# Reading a nanobody interface with a bacterial pleckstrin homology domain

Target, a pleckstrin homology domain-containing protein from Streptococcus acidominimus: MGLLSDFIKNIGQAEKKKIEEHLNELLLPTEQMTATFDFTSDIMIFTDRRLIWVDKQRIGNNRIYYKSFPYRSISHFEIEIYGVGKFKFWTLASTEPVISMTILDVKTAFAFQRAFAEVVSN

Starting nanobody: QVQLQESGGGTVQPGGSLKLSCSAAPELTSRVDIYGWFRQAPGQEREFVAGISVRSGSTYYADSVKGRFTISRDNAMNAVYLQMNSVKAEDTAVYYCAAITNGYGDSSPDDIVYWGQGTQVTVSS

Predicted complex (target, then binder):
Amino acid sequence: MGLLSDFIKNIGQAEKKKIEEHLNELLLPTEQMTATFDFTSDIMIFTDRRLIWVDKQRIGNNRIYYKSFPYRSISHFEIEIYGVGKFKFWTLASTEPVISMTILDVKTAFAFQRAFAEVVSN
Amino acid sequence: QVQLQESGGGTVQPGGSLKLSCSAAPELTSRVDIYGWFRQAPGQEREFVAGISVRSGSTYYADSVKGRFTISRDNAMNAVYLQMNSVKAEDTAVYYCAAITNGYGDSSPDDIVYWGQGTQVTVSS
Repeated sequence: MGLLSDFIKNIGQAEKKKIEEHLNELLLPTEQMTATFDFTSDIMIFTDRRLIWVDKQRIGNNRIYYKSFPYRSISHFEIEIYGVGKFKFWTLASTEPVISMTILDVKTAFAFQRAFAEVVSN
Repeated sequence: QVQLQESGGGTVQPGGSLKLSCSAAPELTSRVDIYGWFRQAPGQEREFVAGISVRSGSTYYADSVKGRFTISRDNAMNAVYLQMNSVKAEDTAVYYCAAITNGYGDSSPDDIVYWGQGTQVTVSS
């Protein structure tokens, strides 16, 4: 049973299946995924507890890189809209953005920002 | 100094075809992650049309143009193209080429988006 959409850009079906197998192990027994955003260079996964970031750019034969951000660890975020959406967020422990993304479709950028705001603003 | 330059705009009848070209300055091309085409009609915000990943070659399209437009790239010419088929009046806009760069390594530096000057496409009978 797949945890991700059938259509994930910039990765093959084998890589997608491996990410799904890893997610089954990474998620806590009671943790549920609530939304997934597929971007050109990343996948952003919202759960009822945390944000999980998957780095598509560094996927290798034996390596897939993940970051988890408990929602309470996120201090603030920024979005710039000009043709594209440029999105950044910080944790309480960082002085630099921990993730910086460019989202090609502004409608998708607004949808992502709303989902992000809901989970980090309570 | 011009980093991206579009060409190929003009007037085309509904149902017709037009091909836009974008050339990228050589010093830019080594840093580009995604090339894209965007458009802006009078009184509207600039909107995404199509994109192509340099690394994987994967293509992305706005729903409004899927099946009608094709983005492609020519590595040897440092060129990006937009083939517009079955054009509609709604496709009338200034079309902009864009290049989205990324940083090096694992750090999260700011992406830079480079925009061309734009080329007018007018769909009229």

The site spans target strands carrying Lys86 and Thr102 and loops carrying Lys9, Asn10, Thr40, Gly83 and Leu104. The nanobody's CDR2 meets Lys9 and Asn10, CDR1 rests on Thr40 and Leu104, CDR3 reaches Lys86 and Thr102, and the framework covers Gly83 and Val84. Numbering is sequential along each chain rather than by an antibody scheme.

All structures are computed, and every statement about binding comes from a predicted assessment of the interface, not a measurement. Each round alters the template, the best design so far. Substitutions are always in the binder.

## Round 1

Q: What do Ser53Val and Arg55Phe do in CDR2?

A: Predicted binding is much weaker, and the template stays. Both original residues graze target Asn10, with Arg55 also near Lys56 and Gln57. The variant cannot be placed reliably. Two hydrophobic side chains may suit this polar patch poorly.

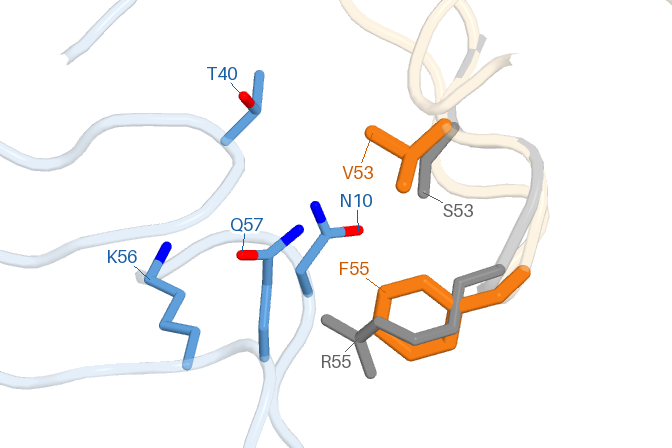
Ser53Val and Arg55Phe, laid onto the earlier pose near Asn10, Lys56 and Gln57, with old side chains gray, new ones orange and target residues blue. Dashes in these pictures mark polar contacts in a single prediction; the description keeps to bonds found in a majority of the models.

## Round 2

Q: How does Tyr60Met fare in CDR2?

A: Predicted affinity is about level, so Tyr60 stays. Tyrosine lies against target Lys9 and Thr40 and hydrogen-bonds to Asn10. In a shifted pose, methionine contacts Asn10, Asp38, Phe39 and Thr40, while binder Ser58 bonds to the Asn10 backbone. The new contacts may offset those lost.

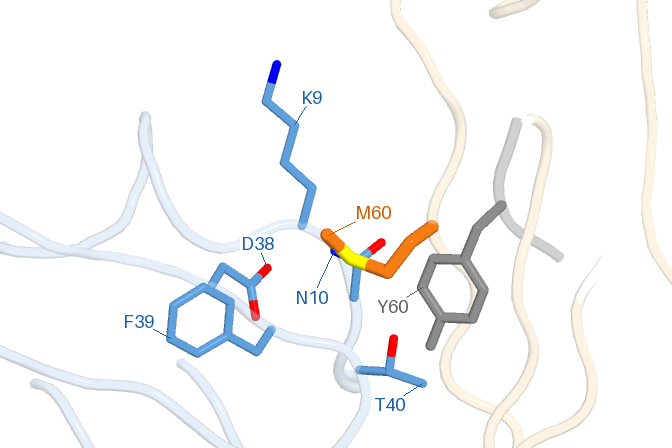
Tyr60Met beside target Lys9, Asn10, Phe39 and Thr40.

## Round 3

Q: What follows from Ile34Leu in CDR1 with Arg55Leu in CDR2?

A: The variant is a poorer predicted binder and is dropped. Ile34 had rested on target Thr40 and Leu104, and Arg55 had skirted the polar patch at Gln57. No dependable pose emerges, so contacts cannot show which leucine matters.

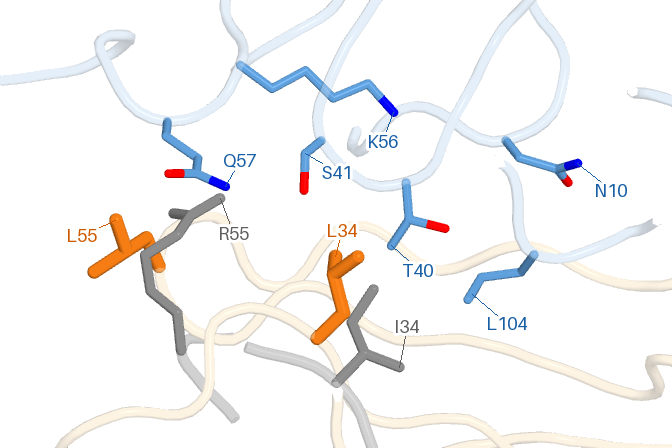
Ile34Leu and Arg55Leu with target Asn10, Thr40, Gln57 and Leu104.

## Round 4

Q: What happens with Ser108Tyr and Pro109Val in CDR3?

A: The pair comes out ahead in the prediction and enters the template. The old residues only brush target Ser100. Tyr108 just reaches Glu96, and Val109 has no consistent partner, though binder Asn102 gains a hydrogen bond to Gln57. Direct contacts explain little; removing proline may let the loop settle differently.

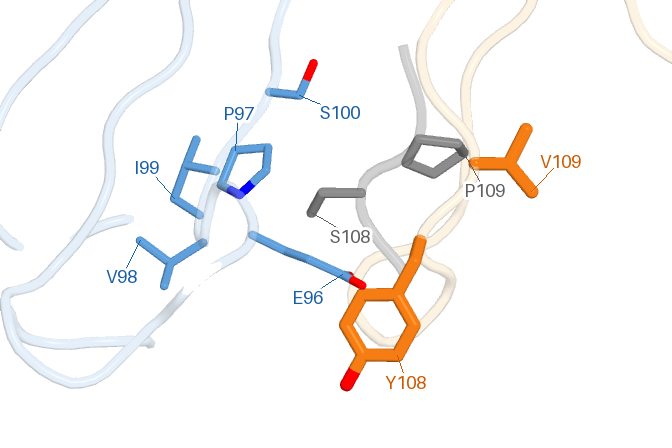
Ser108Tyr and Pro109Val along target Glu96 to Ser100.

## Round 5

Q: What is the effect of Asn102Arg in CDR3?

A: Predicted affinity increases sharply, and Arg102 is carried forward. Asparagine offers a hydrogen bond to target Gln57. Arginine lies against Gln57, bonds to the Ser41 backbone and forms salt bridges with Asp42 and Asp55. A long, positive side chain appears to complement this acidic pair, outweighing the loss of links from binder Asp33 to Ser41 and binder Asp110 to Lys88.

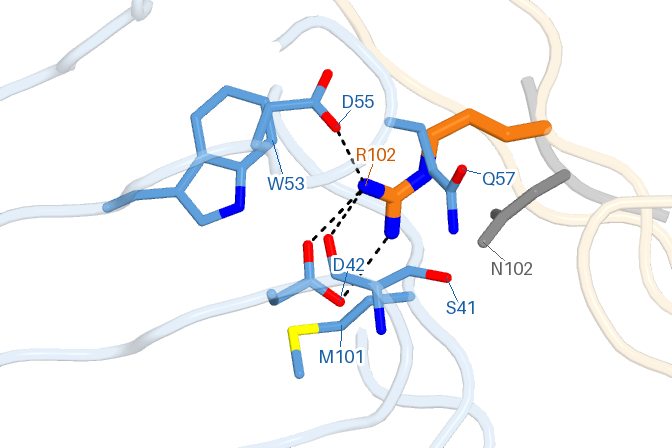
Asn102Arg among target Ser41, Asp42, Asp55 and Gln57.

## Round 6

Q: How do Asp33Glu in CDR1 and Arg102Phe in CDR3 compare with the template?

A: They fall far behind in the prediction and are not kept. Glu33 retains only a trace of aspartate's contact with target Gln57. Phe102 sits against Thr40, Ser41 and Gln57 but cannot form arginine's salt bridges. That loss is a likely cause, though the pair is not separated. A new bridge from binder Asp106 to target Arg58 does not compensate.

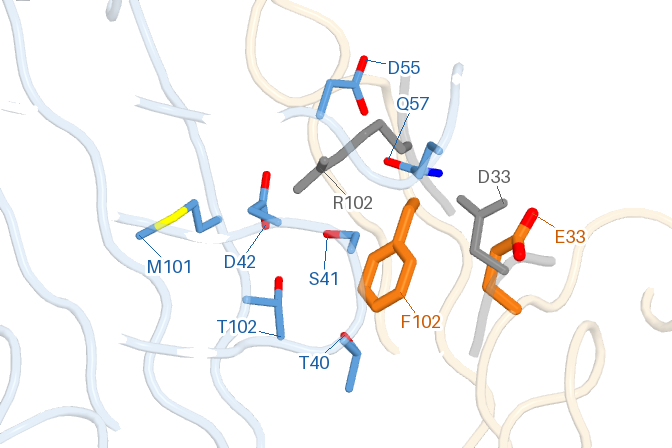
Asp33Glu and Arg102Phe near target Ser41, Asp42, Asp55 and Gln57.

## Round 7

Q: What does Val113Ser do in CDR3?

A: It is expected to hurt considerably, so Val113 stays. Valine lightly touches target Val84 and Thr102, and serine is similarly distant from Lys86 and Thr102. Elsewhere, binder Phe48 loses Asp105 and CDR2's contacts with Asn10 rearrange. Such faint direct contacts hardly explain the drop; valine may support the loop's shape.

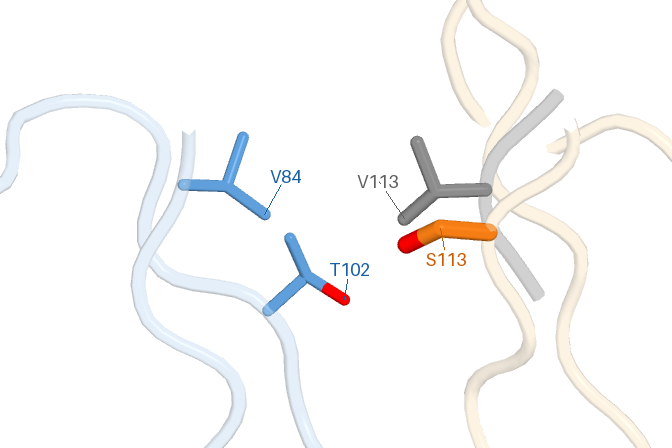
Val113Ser beside target Val84 and Thr102.

## Round 8

Q: What results from combining Thr59Asp and Tyr60Met in CDR2?

A: Predicted affinity decreases steeply, leaving the template unchanged. The backbone hydrogen bond from Thr59 to target Lys9 disappears, and Asp59 only skims Asn10. Met60 gives up tyrosine's packing against Lys9 and scarcely reaches Thr40. Methionine alone was neutral in round 2, which casts suspicion on Asp59, but that was a different template.

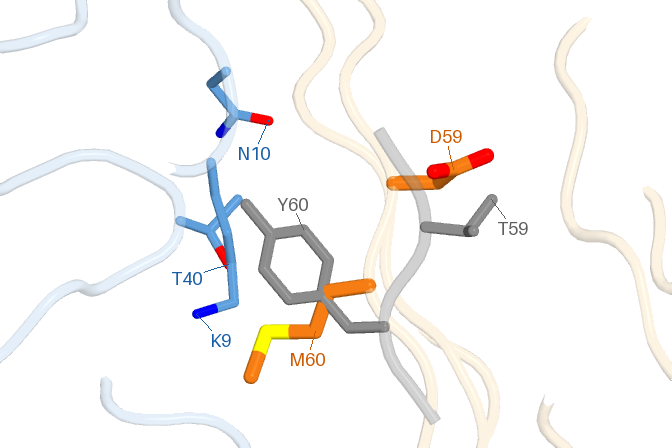
Thr59Asp and Tyr60Met with target Lys9, Asn10 and Thr40.

## Round 9

Q: How does Arg102Asp fare in CDR3?

A: This is a much poorer predicted binder, and arginine remains. Aspartate hydrogen-bonds to target Gln57, as asparagine did, but the salt bridges to Asp42 and Asp55 vanish. Binder Tyr104 also loses its bond to Asp55. With round 5, this single substitution suggests that the acidic pair favors a long, positive partner.

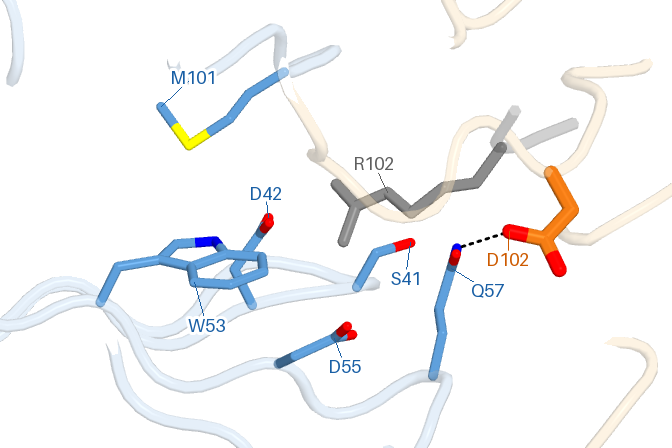
Arg102Asp near target Asp42, Asp55 and Gln57.

## Round 10

Q: What does Ile34Gln bring to CDR1?

A: Predicted binding becomes far weaker, so Ile34 is retained. Glutamine keeps isoleucine's contact with target Thr40, hydrogen-bonds to it and reaches Leu104. However, binder Ser53 and Arg55 lose contacts with Asn10, and Thr59 loses its bond to Lys9. The local gain seems to come at the cost of CDR2's seating.

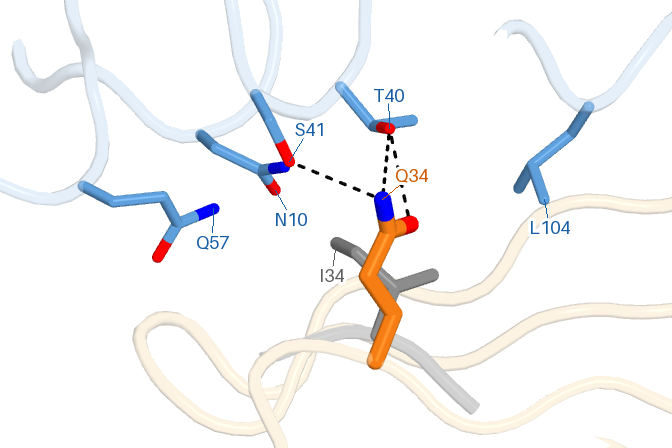
Ile34Gln with target Asn10, Thr40 and Leu104.

## Round 11

Q: What comes of Tyr108Phe and Asp111Val in CDR3?

A: The prediction puts this variant far behind, and it is discarded. In the template, Tyr108 rests on target Val98. Asp111, despite lying near the like-charged Asp42, makes backbone bonds to Lys86 and Ser100 and hydrogen-bonds to Thr102. The variant's placement is uncertain. Disturbing that network is a plausible cause, but neither substitution is isolated.

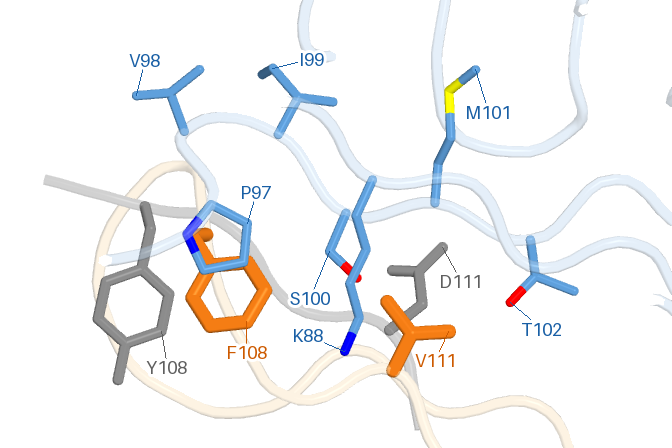
Tyr108Phe and Asp111Val along target Val98, Ser100 and Thr102.

## Round 12

Q: What is the effect of Asp33Asn in CDR1 with Ser58Ala in CDR2?

A: Predicted affinity barely moves, and the template stands. Asn33 contacts target Gln57 just as aspartate does. Ala58 stays against Asn10 without serine's hydrogen bond to its backbone. Neither the charge nor the hydroxyl appears essential, unless their effects cancel.

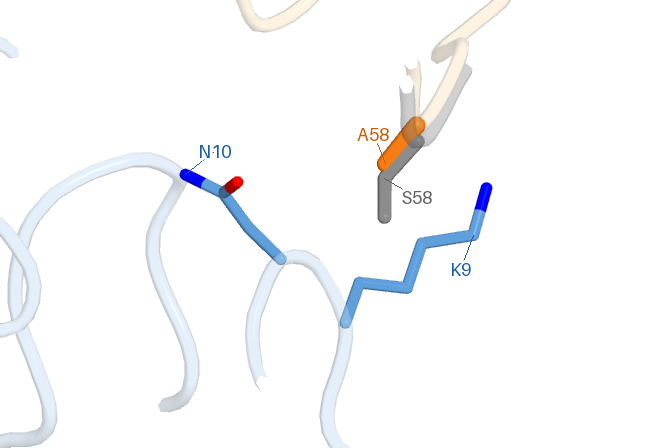
Ser58Ala beside target Lys9 and Asn10.

## Round 13

Q: How do Asp33Gln in CDR1 and Arg55Phe in CDR2 fare?

A: Together they are expected to hurt, and neither is adopted. Gln33 adds hydrogen bonds to target Ser41 and Gln57. Phe55 rests on Gln57, surrendering arginine's contact with Asn10, salt bridge to Glu15 and bond to the Ile59 backbone. Binder Ser58 and Thr59 also lose hydrogen bonds. These polar losses may outweigh the gains.

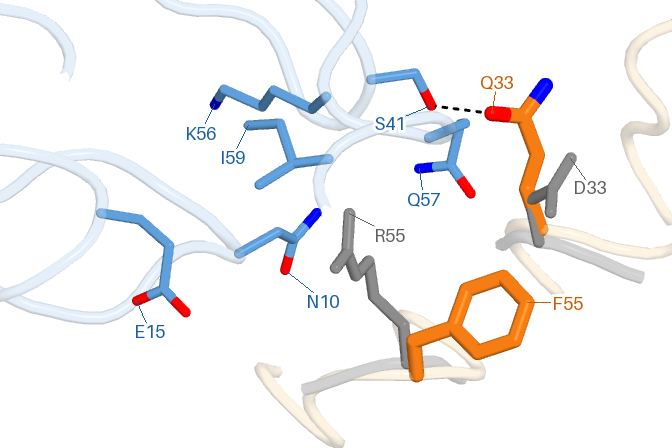
Asp33Gln and Arg55Phe among target Asn10, Glu15, Ser41, Gln57 and Ile59.

## Round 14

Q: What happens with Ile34Val in CDR1 and Tyr60Val in CDR2?

A: Predicted affinity decreases, so both original residues stay. Val34 keeps target Thr40 and adds Leu104, but Val60 loses tyrosine's contact with Lys9 and merely grazes Thr40 and Leu104. Binder Ser53 and Ser56 lose their bonds to Asn10. Valine may be too short at 60, although the change at 34 could contribute.

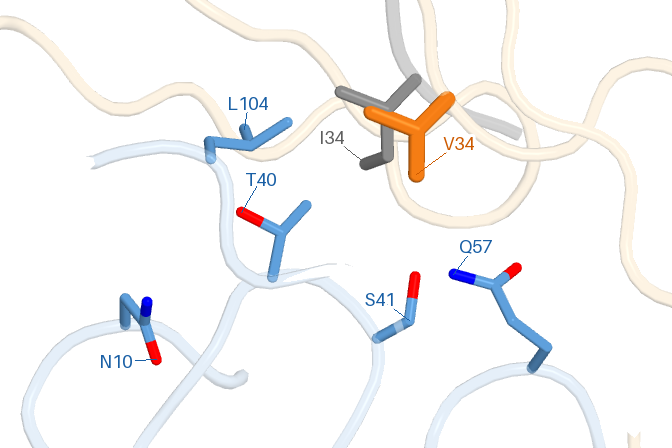
Ile34Val near target Thr40 and Leu104.

## Round 15

Q: What follows from Tyr60Trp in CDR2 and Tyr108Thr in CDR3?

A: The variant is a better predicted binder and becomes the template. Trp60 keeps tyrosine's packing on target Lys9 and Thr40 and adds Asn10. Thr108 trades packing on Val98 for glancing contacts with Lys67, Pro97 and Val98, while binder Ser107 gains a backbone bond to Lys67. The broader ring, the CDR3 adjustment or both could be responsible.

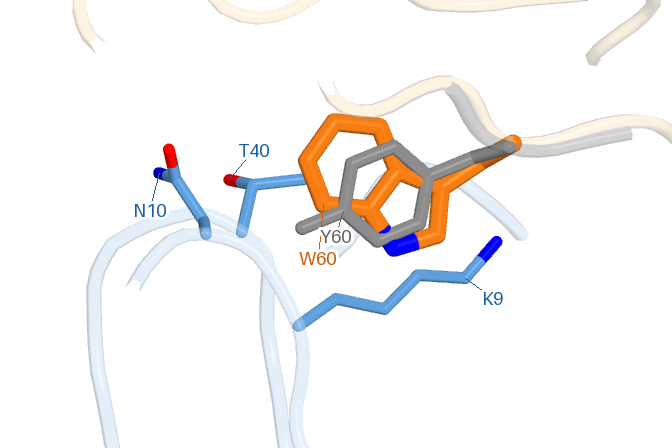
Tyr60Trp with target Lys9, Asn10 and Thr40.

## The overall best design

The round 15 design carries Tyr60Trp, Asn102Arg, Ser108Thr and Pro109Val. Its predicted binding is much stronger than that of the starting nanobody, and its interface is modelled with confidence.

Final sequence: QVQLQESGGGTVQPGGSLKLSCSAAPELTSRVDIYGWFRQAPGQEREFVAGISVRSGSTWYADSVKGRFTISRDNAMNAVYLQMNSVKAEDTAVYYCAAITRGYGDSTVDDIVYWGQGTQVTVSS

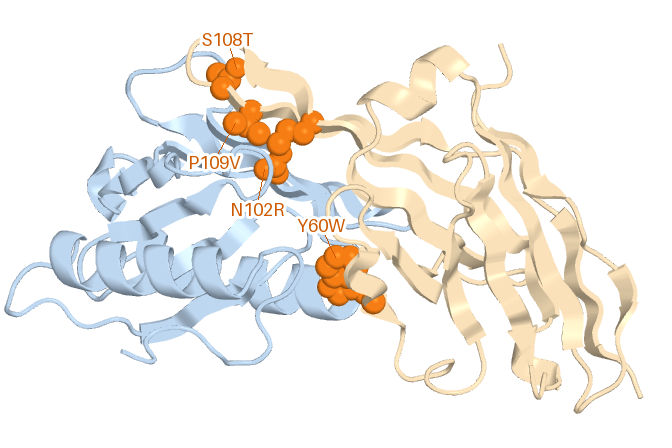
The final complex, with the target pale blue, the binder pale orange and side chains that differ from the start as orange spheres.

## What this target wants

Most clearly, the predictions favor a long, positive side chain at binder position 102, where arginine bridges target Asp42 and Asp55. They also favor a large residue at 60 against Lys9, Asn10 and Thr40, with small polar residues at 53 and 56 bonding to Asn10.

In the final model, binder Val109 and Asp111 pair through their backbones with the target strand around Ser100, Asp111 bonds to Thr102, and Asp110 bridges to Lys86. Framework Phe38, Arg46 and Trp115 cover Tyr82 to Val84, and Phe48 covers Leu104 and Asp105, though these four are never varied.

The predictions favor keeping hydrophobic Ile34 and Val113, and disfavor aspartate at 102, glutamine at 34 and serine at 113. Evidence from paired substitutions also argues against hydrophobic replacements at 55, 102 or 111, aspartate at 59 and valine at 60. An extra hydrogen bond is not expected to help if CDR2 loses its hold on Lys9 and Asn10 in exchange.